# Editing a minibinder against a Chlamydiota tetratricopeptide repeat protein

A phenylalanine on a loop between helices marks the binding site of the target, a tetratricopeptide repeat protein from Chlamydiota. Nonpolar side chains lie around it, with lysines and glutamates farther out. All structures and binding outcomes here are predictions, with no experimental measurements behind them.

Target sequence: MIFNKINLLKNDKTNLKRFKNLPIEEKKEAYALGRVLYSSGEYMKASYLFTHLVIADPFIDCFWHGLASCKQLLKEYETAIEAWKAVCSLHPKDPLGYFHAAECYLSIENKKEALQNLDKAEQLCKNVSLLNRIQLLKSIHGN

Starting binder: DDEEDSDEWWDFAWEILFELLEEVFSSSSSDNSSSYGESPEQIKKLMKIVKRFLRLEAKNRREEEER

Predicted starting complex, target first:
Amino acid sequence: MIFNKINLLKNDKTNLKRFKNLPIEEKKEAYALGRVLYSSGEYMKASYLFTHLVIADPFIDCFWHGLASCKQLLKEYETAIEAWKAVCSLHPKDPLGYFHAAECYLSIENKKEALQNLDKAEQLCKNVSLLNRIQLLKSIHGN
Amino acid sequence: DDEEDSDEWWDFAWEILFELLEEVFSSSSSDNSSSYGESPEQIKKLMKIVKRFLRLEAKNRREEEER
């Protein structure tokens, strides 16, 4: 793969330039590698890869989604929240970004923001499975 | 490696994103769209989020290096 030479634990300007200039097909391959790393539990490496991708193309929601998921699993909740907000900004009628932001807010004990985001996710949600998860979290933490 | 260079990377990332923002607003002032179809208001909101994300990320990495 073209990015086998990339040091995934190191942020440097060379890597950032390489990602910015990649053709879309190679950005898709980098994204796929990030998902493999995520599935393998290599959350820090995946997060660095997704970070380079969002800087190169900040309007691609799945890059932000991958980054947010990594940060949440790394328990870096403040950056996870900002990444979920980016997902919401790109897709304001999709409940998933609001739901996951609420999970992160609960993890840092910010009940006010968590419930606001759960309410928004509930308003937008058309999926019974997700609605049940939203209502469970509200019943556990809702007052 | 170079801990000082990690702070420069975050600054360089912000410059890249700032240049993208300037291109979008300069070229789309008459048609109010980016190459991805976002409105100027959506783009401004997203860039504020990205800037805050990068600031927090730089803080987190700096704190880990100081441990």
């Amino acid at each position: 793969m073209i990015f086998n030479k990339i040091n995934l634990l190191k942020n440097d300007k060379t890597n950032l330039k390489r990602f910015k200039n990649l053709p879309i097909e190679e950005k898709k391959e980098a994204y796929a590698l990030g998902r493999v790393l995520y599935s393998s539990g290599e959350y820090m490496k995946a997060s660095y890869l997704f970070t380079h991708l969002v800087i190169a193309d900040p309007f691609i929601d799945c890059f932000w989604h991958g980054l947010a998921s990594c940060k949440q699993l790394l328990k870096e909740y403040e950056t996870a929240i900002e990444a979920w907000k980016a997902v919401c900004s790109l897709h304001p009628k999709d409940p998933l970004g609001y739901f996951h932001a609420a999970e992160c807010y609960l993890s840092i004990e910010n009940k006010k923001e968590a419930l606001q985001n759960l309410d928004k996710a509930e308003q937008l949600c058309k999926n019974v499975s997700l609605l049940n998860r939203i209502q469970l979290l509200k019943s556990i933490h809702g007052n | 490696d170079d801990e000082e260079d990690s702070d420069e990377w975050w600054d360089f990332a912000w410059e890249i994103l700032f240049e993208l923002l300037e291109e979008v607003f300069s070229s789309s002032s008459s048609d109010n769209s980016s190459s991805y179809g976002e409105s100027p208001e959506q783009i401004k909101k997203l860039m504020k989020i990205v800037k805050r994300f990068l600031r927090l990320e730089a803080k987190n990495r700096r704190e880990e290096e100081e441990r």

The 67-residue binder has two helices joined by a loop. Helix 1 runs from target K13 and L16 toward target P58 and F59, and helix 2 continues across target W64 to target K71. Each step edits the working design, the best so far, and only improvements carry forward.

## Step 1: Q42S + E64A

With Q42S + E64A, predicted binding is about unchanged from the start. Both sit in helix 2. Serine grazes target S89 as glutamine does, and alanine removes a negative charge near target E76. Any relief may be offset by binder Y36 losing its hydrogen bond to target D57.

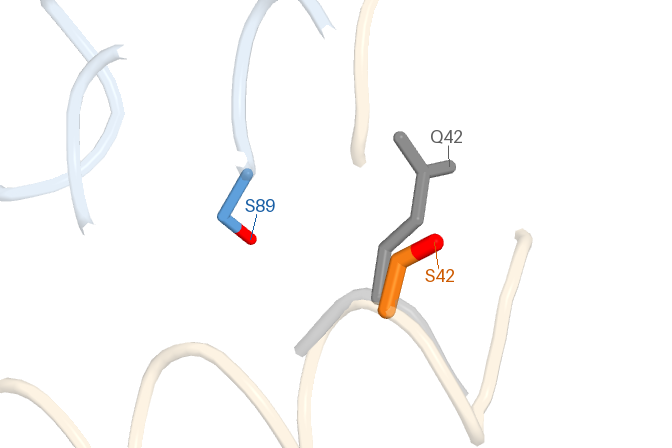
Q42S beside target S89, with the old side chain gray, the new one orange and the target blue. Here and below, any dashes link polar atoms that lie close in one sampled model; the text goes by what most predictions agree on, which may be fewer bonds.

## Step 2: K45R + L46V

The K45R + L46V mutant should bind much as the working design does. In helix 2, arginine reaches target S89, while valine keeps target F59 and trades target A86 for P58 and L90. A smaller branched, nonpolar side chain appears tolerable here.

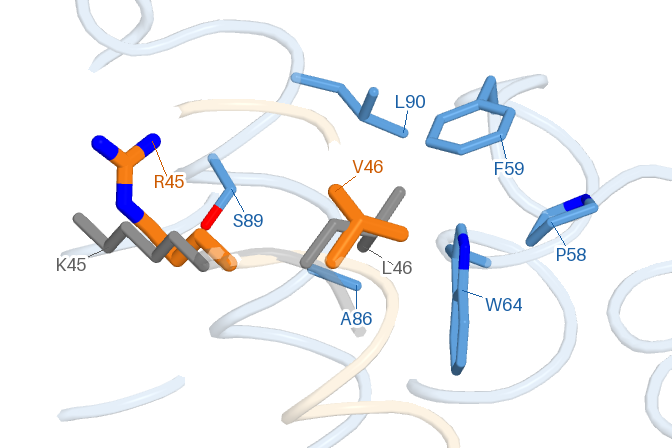
L46V + K45R with target P58, F59, A86, S89 and L90.

## Step 3: D1M + W9F + F12E + V50A

Should the binder carry D1M + W9F + F12E + V50A, its affinity is predicted to rise. In helix 1, E12 still lies against target K13 and L16 and forms a salt bridge with target K17, plausibly suiting this lysine-rich edge. The smaller F9 keeps target N11, D12 and L16 but releases target T51, H52 and I55. Binder A50 still meets target W64, and M1 makes no lasting contact. No single edit can be credited, and all four carry forward.

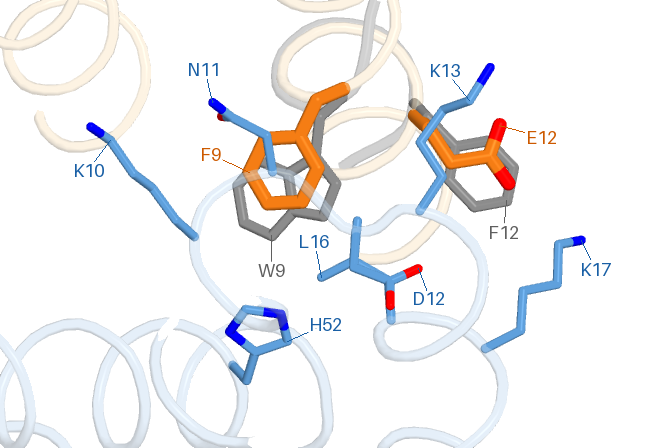
W9F + F12E with target N11, D12, K13, L16, K17 and H52.

## Step 4: L20Q + V24L

For L20Q + V24L, the computed result is no real change from the working design. In helix 1, glutamine stays on target P58 and adds a hydrogen bond to the backbone of target I55. Leucine covers target F59 as valine does. The added bond brings no evident benefit in this pairing.

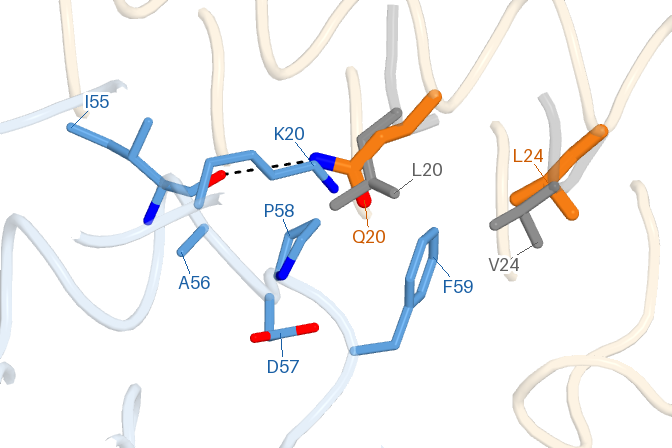
L20Q + V24L with target I55, P58 and F59.

## Step 5: E8M + L17I + L20Y + L46G

The E8M + L17I + L20Y + L46G mutant is predicted to bind far less avidly than the working design. It cannot be placed reliably on the target, so only the old contacts offer clues. Glycine removes a leucine nestled among target P58, F59, W64, A86 and L90, and may loosen helix 2. Methionine cannot keep the salt bridge to target K13, and the other edits alter side chains resting on target P58.

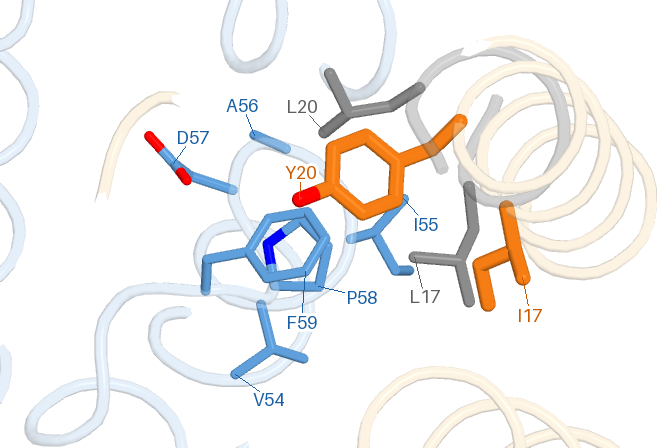
L20Y + L17I laid onto the earlier design's pose, near target I55, P58 and F59.

## Step 6: I49M + F53T

If the binder carries I49M + F53T, its expected affinity falls sharply. The modelled placement is again uncertain. In the working design, F53 in helix 2 spans target W64, L67, K71, T79, E82 and A83. Threonine is probably too small and polar to replace that ring, although the methionine may share responsibility.

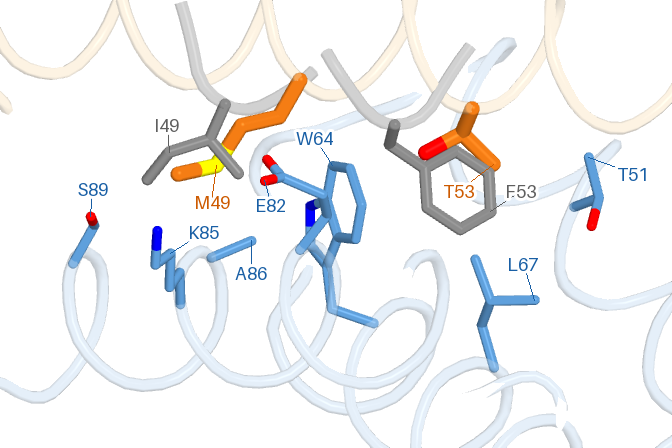
F53T + I49M with target W64, L67, E82, K85 and A86.

## Step 7: L20Q + I49A

L20Q + I49A gives a predicted improvement on the working design. Binder Q20 hydrogen-bonds to the backbone of target I55 and A56, which a leucine side chain cannot do. Binder A49 keeps target K85 and A86 while withdrawing from target E82. Since L20Q brings no gain alongside V24L, the benefit may come from alanine or from the combination. Both edits carry forward.

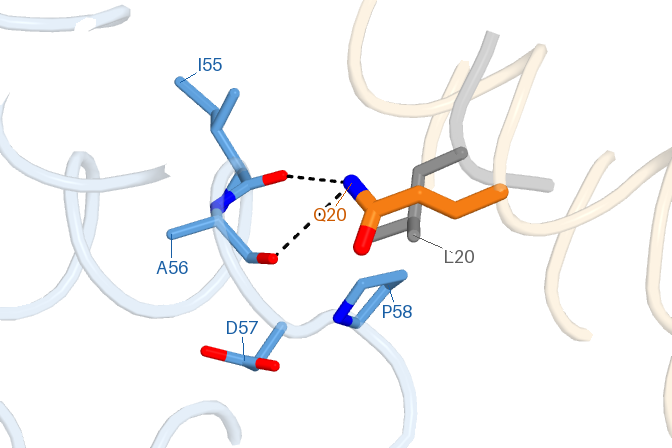
L20Q with target I55, A56, D57 and P58.

## Step 8: Y36F + L56S

The Y36F + L56S mutant is expected to bind less avidly than the working design. Without its hydroxyl, binder loop residue 36 leaves target F59. In helix 2, serine touches target T79 instead of E78. Binder L46 also loses target L90, and binder F53 loses target A83, suggesting looser packing beyond the edited positions.

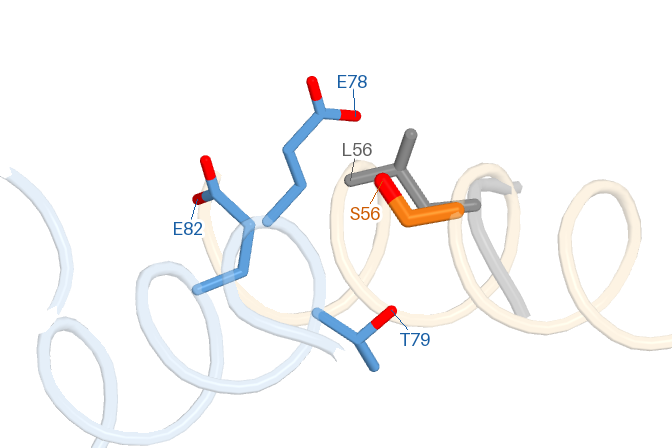
L56S with target E78, T79 and E82.

## Step 9: L17V + E38L

Should the binder carry L17V + E38L, its modelled affinity rises. Valine preserves helix 1's contacts with target I55 and P58. In the binder's loop, L38 keeps target L90 and also reaches target F59. Replacing a charge with a hydrocarbon beside these nonpolar residues is a plausible cause, though it is not tested alone. Both edits join the working design.

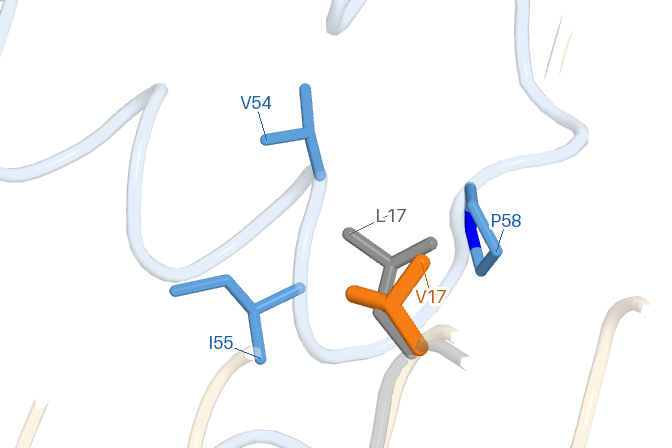
L17V with target V54, I55 and P58.

## Step 10: D2T + E3Q + I16K + Q42H

D2T + E3Q + I16K + Q42H produces a large predicted regression. Binder I16 lies against target L16, K20 and I55. Lysine there loses target I55 and brings a positive charge close to target K20, probably a costly exchange. Histidine also gives up a hydrogen bond to the backbone of target S89. The new N-terminal residues stay clear of the target.

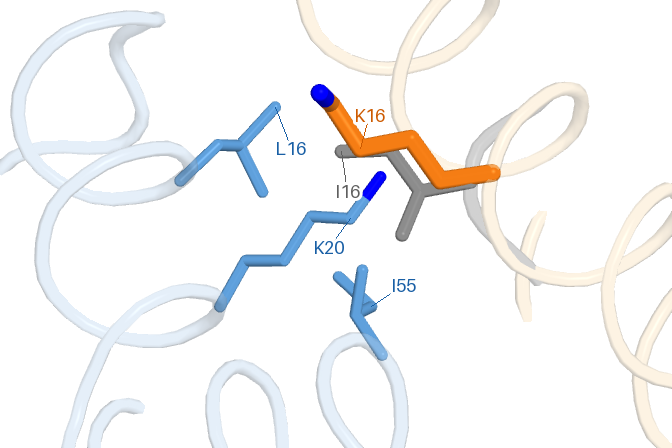
I16K with target L16, K20 and I55.

## Step 11: E3L + L21I + Q42S + R61V

The E3L + L21I + Q42S + R61V mutant is predicted to bind about as well as the working design. Binder I21 preserves packing against target P58 and F59, and L3 remains free. Serine loses the bond to target S89 and valine leaves target Y48, so those contacts appear dispensable.

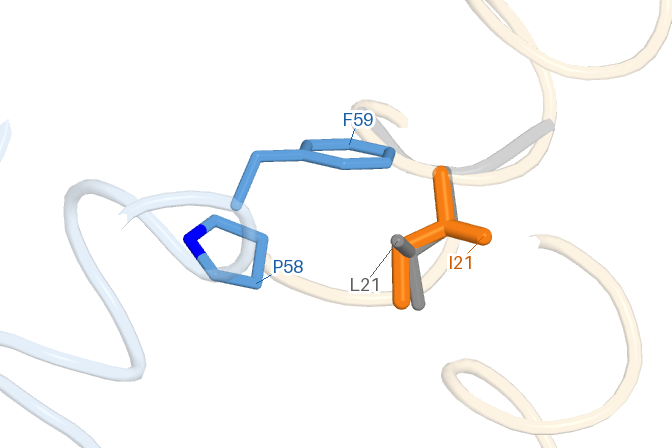
L21I with target P58 and F59.

## Step 12: D2T + R52N

If the binder carries D2T + R52N, its computed affinity holds roughly steady. In helix 2, asparagine hydrogen-bonds to target E82 and removes a positive charge near target K85. Threonine gives up only a glancing touch with target K10. The contacts look favorable and do not explain the lack of gain.

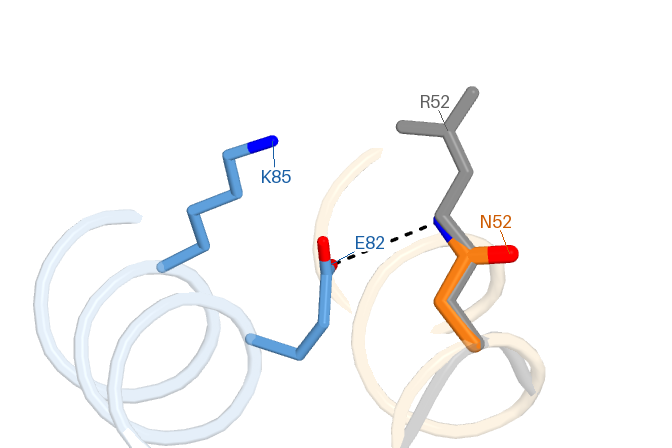
R52N with target E82 and K85.

## Step 13: R52N + L54F

R52N + L54F leaves predicted binding about level with the working design. Asparagine again bonds to target E82, and phenylalanine meets target I55 as leucine does. The larger ring finds no new partner, while binder Q20 loses its bond to target A56.

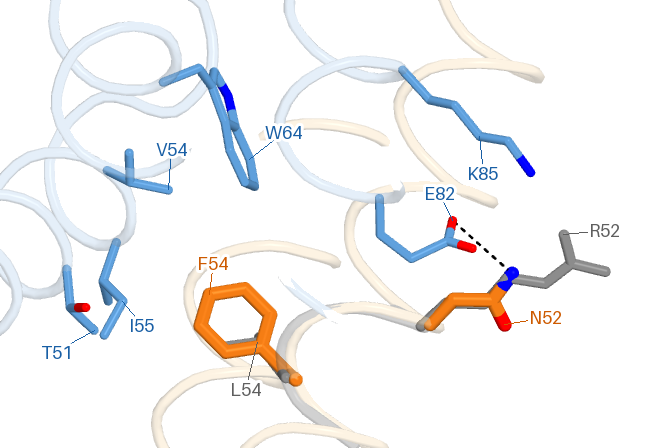
R52N + L54F with target I55, W64, E82 and K85.

## Step 14: K48V + E64A

The K48V + E64A mutant is expected to bind much like the working design. Binder position 48 has no stable contact with either side chain. Removing the negative charge near target E76 again brings no gain, suggesting that this repulsion is weak.

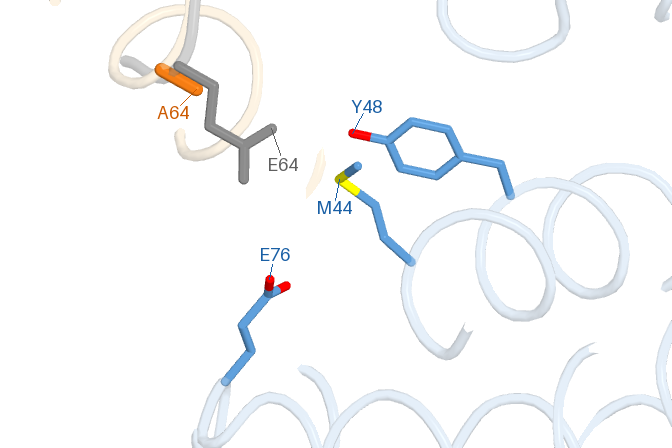
E64A with target M44, Y48 and E76.

## Step 15: Q42S + K45N

Should the binder carry Q42S + K45N, its predicted affinity stays about the same. Serine loses the hydrogen bond to target S89 and only brushes target P92, while binder position 45 remains marginal. A new backbone hydrogen bond between binder L46 and target S89 may compensate.

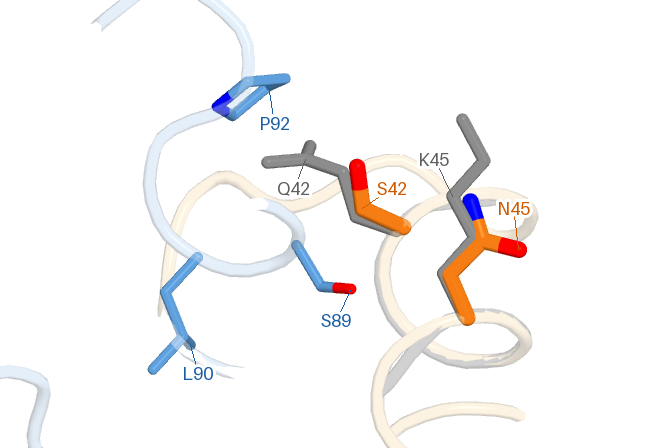
Q42S + K45N with target S89, L90 and P92.

## Step 16: E12Y + E57R

For E12Y + E57R, the computed result is a regression from the working design. Tyrosine adds packing against target K17. In helix 2, arginine gains a salt bridge to target E76 but turns the one with target K71 into a meeting of like charges. Target K71 may be the more valuable partner, although helix 1 also loses contacts, including binder Q20's bond to target A56.

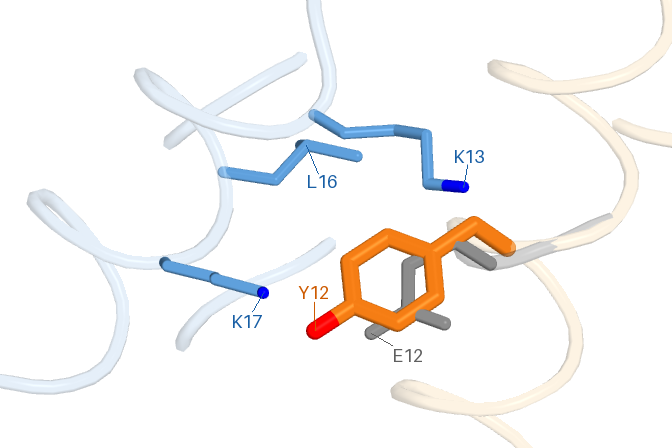
E12Y with target K13, L16 and K17.

## Step 17: E12L + K45E

The E12L + K45E mutant is modelled to bind about as the working design does. Leucine covers target K13, L16 and K17, as tyrosine does, and binder E45 only skims target S89. Binder position 12 thus seems not to need a charge, which points tentatively to E57R as the cause in step 16.

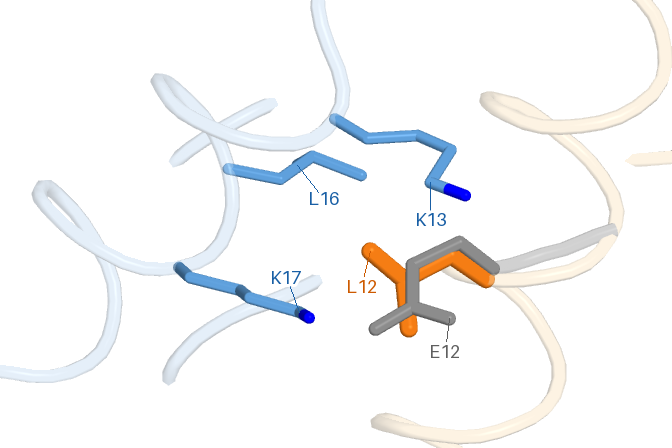
E12L with target K13, L16 and K17.

## Step 18: E8D + I16Y + L46F + E65D

If the binder carries E8D + I16Y + L46F + E65D, its predicted affinity falls steeply. The aspartates have little or no contact. Both aromatic residues keep their predecessors' partners, and binder F46 adds target P58 and a backbone bond to target S89. However, binder V17 and L21 both lose target P58, so the extra bulk may displace helix 1.

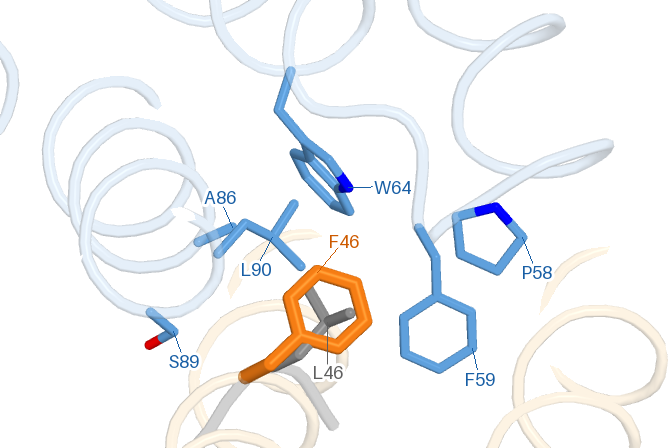
L46F with target P58, F59, W64, A86, S89 and L90.

## Step 19: I16F + L46S

I16F + L46S gives a large computed regression from the working design. Serine retains only target L90, abandoning target F59, W64 and A86, which probably leaves that nonpolar patch poorly filled. Phenylalanine keeps the partners of binder I16, but its bulk may contribute: binder Q20 loses its bond to target I55, and binder L21 leaves target P58.

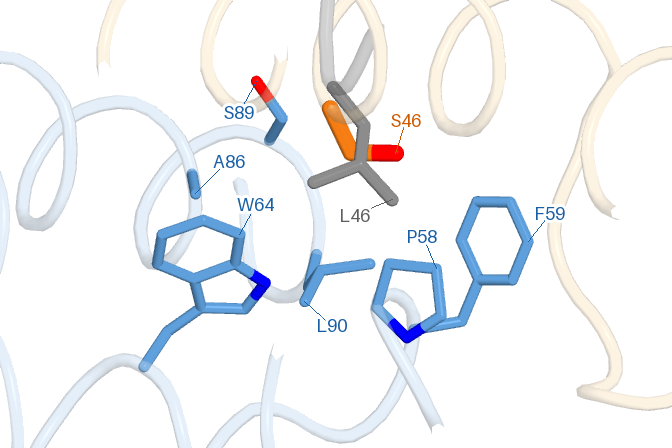
L46S with target F59, W64, A86 and L90.

## The best design

The best design comes from step 9 and is predicted to bind far better than the start, with a confidently modelled interface. It carries D1M + W9F + F12E + L17V + L20Q + E38L + I49A + V50A.

Final binder: MDEEDSDEFWDEAWEIVFEQLEEVFSSSSSDNSSSYGLSPEQIKKLMKAAKRFLRLEAKNRREEEER

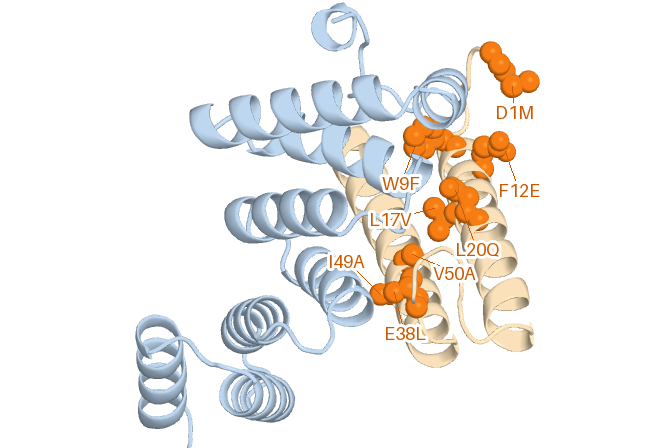
The final complex, with the target pale blue, the binder pale orange and side chains that differ from the start as orange spheres.

## What this target wants from a binder

The predictions favor closely fitted nonpolar side chains at three binder positions. I16 lies against target L16, K20 and I55. L46 sits among target F59, W64, A86 and L90, where valine also appears tolerable. F53 lays an aromatic ring across target W64, L67 and K71. Because every step combines edits, these roles are inferences.

Around target P58 and F59, the predictions favor a largely nonpolar cover from binder V17, L21, V24, Y36 and L38, with Q20 bonding to the nearby target backbone. Alanine suffices at binder positions 49 and 50, and glutamate at 57 complements target K71. Binder position 12 accepts glutamate or leucine, and positions 45, 48, 52, 61 and 64 tolerate the edits tried, as does 42 with serine.

The largest predicted losses accompany lysine or an aromatic ring at binder position 16, glycine, serine or phenylalanine at 46, and threonine at 53. Charge reversal at 57 and the Y36F + L56S pair are also best avoided. At the central positions, the predictions favor a matching size and polarity over added bulk.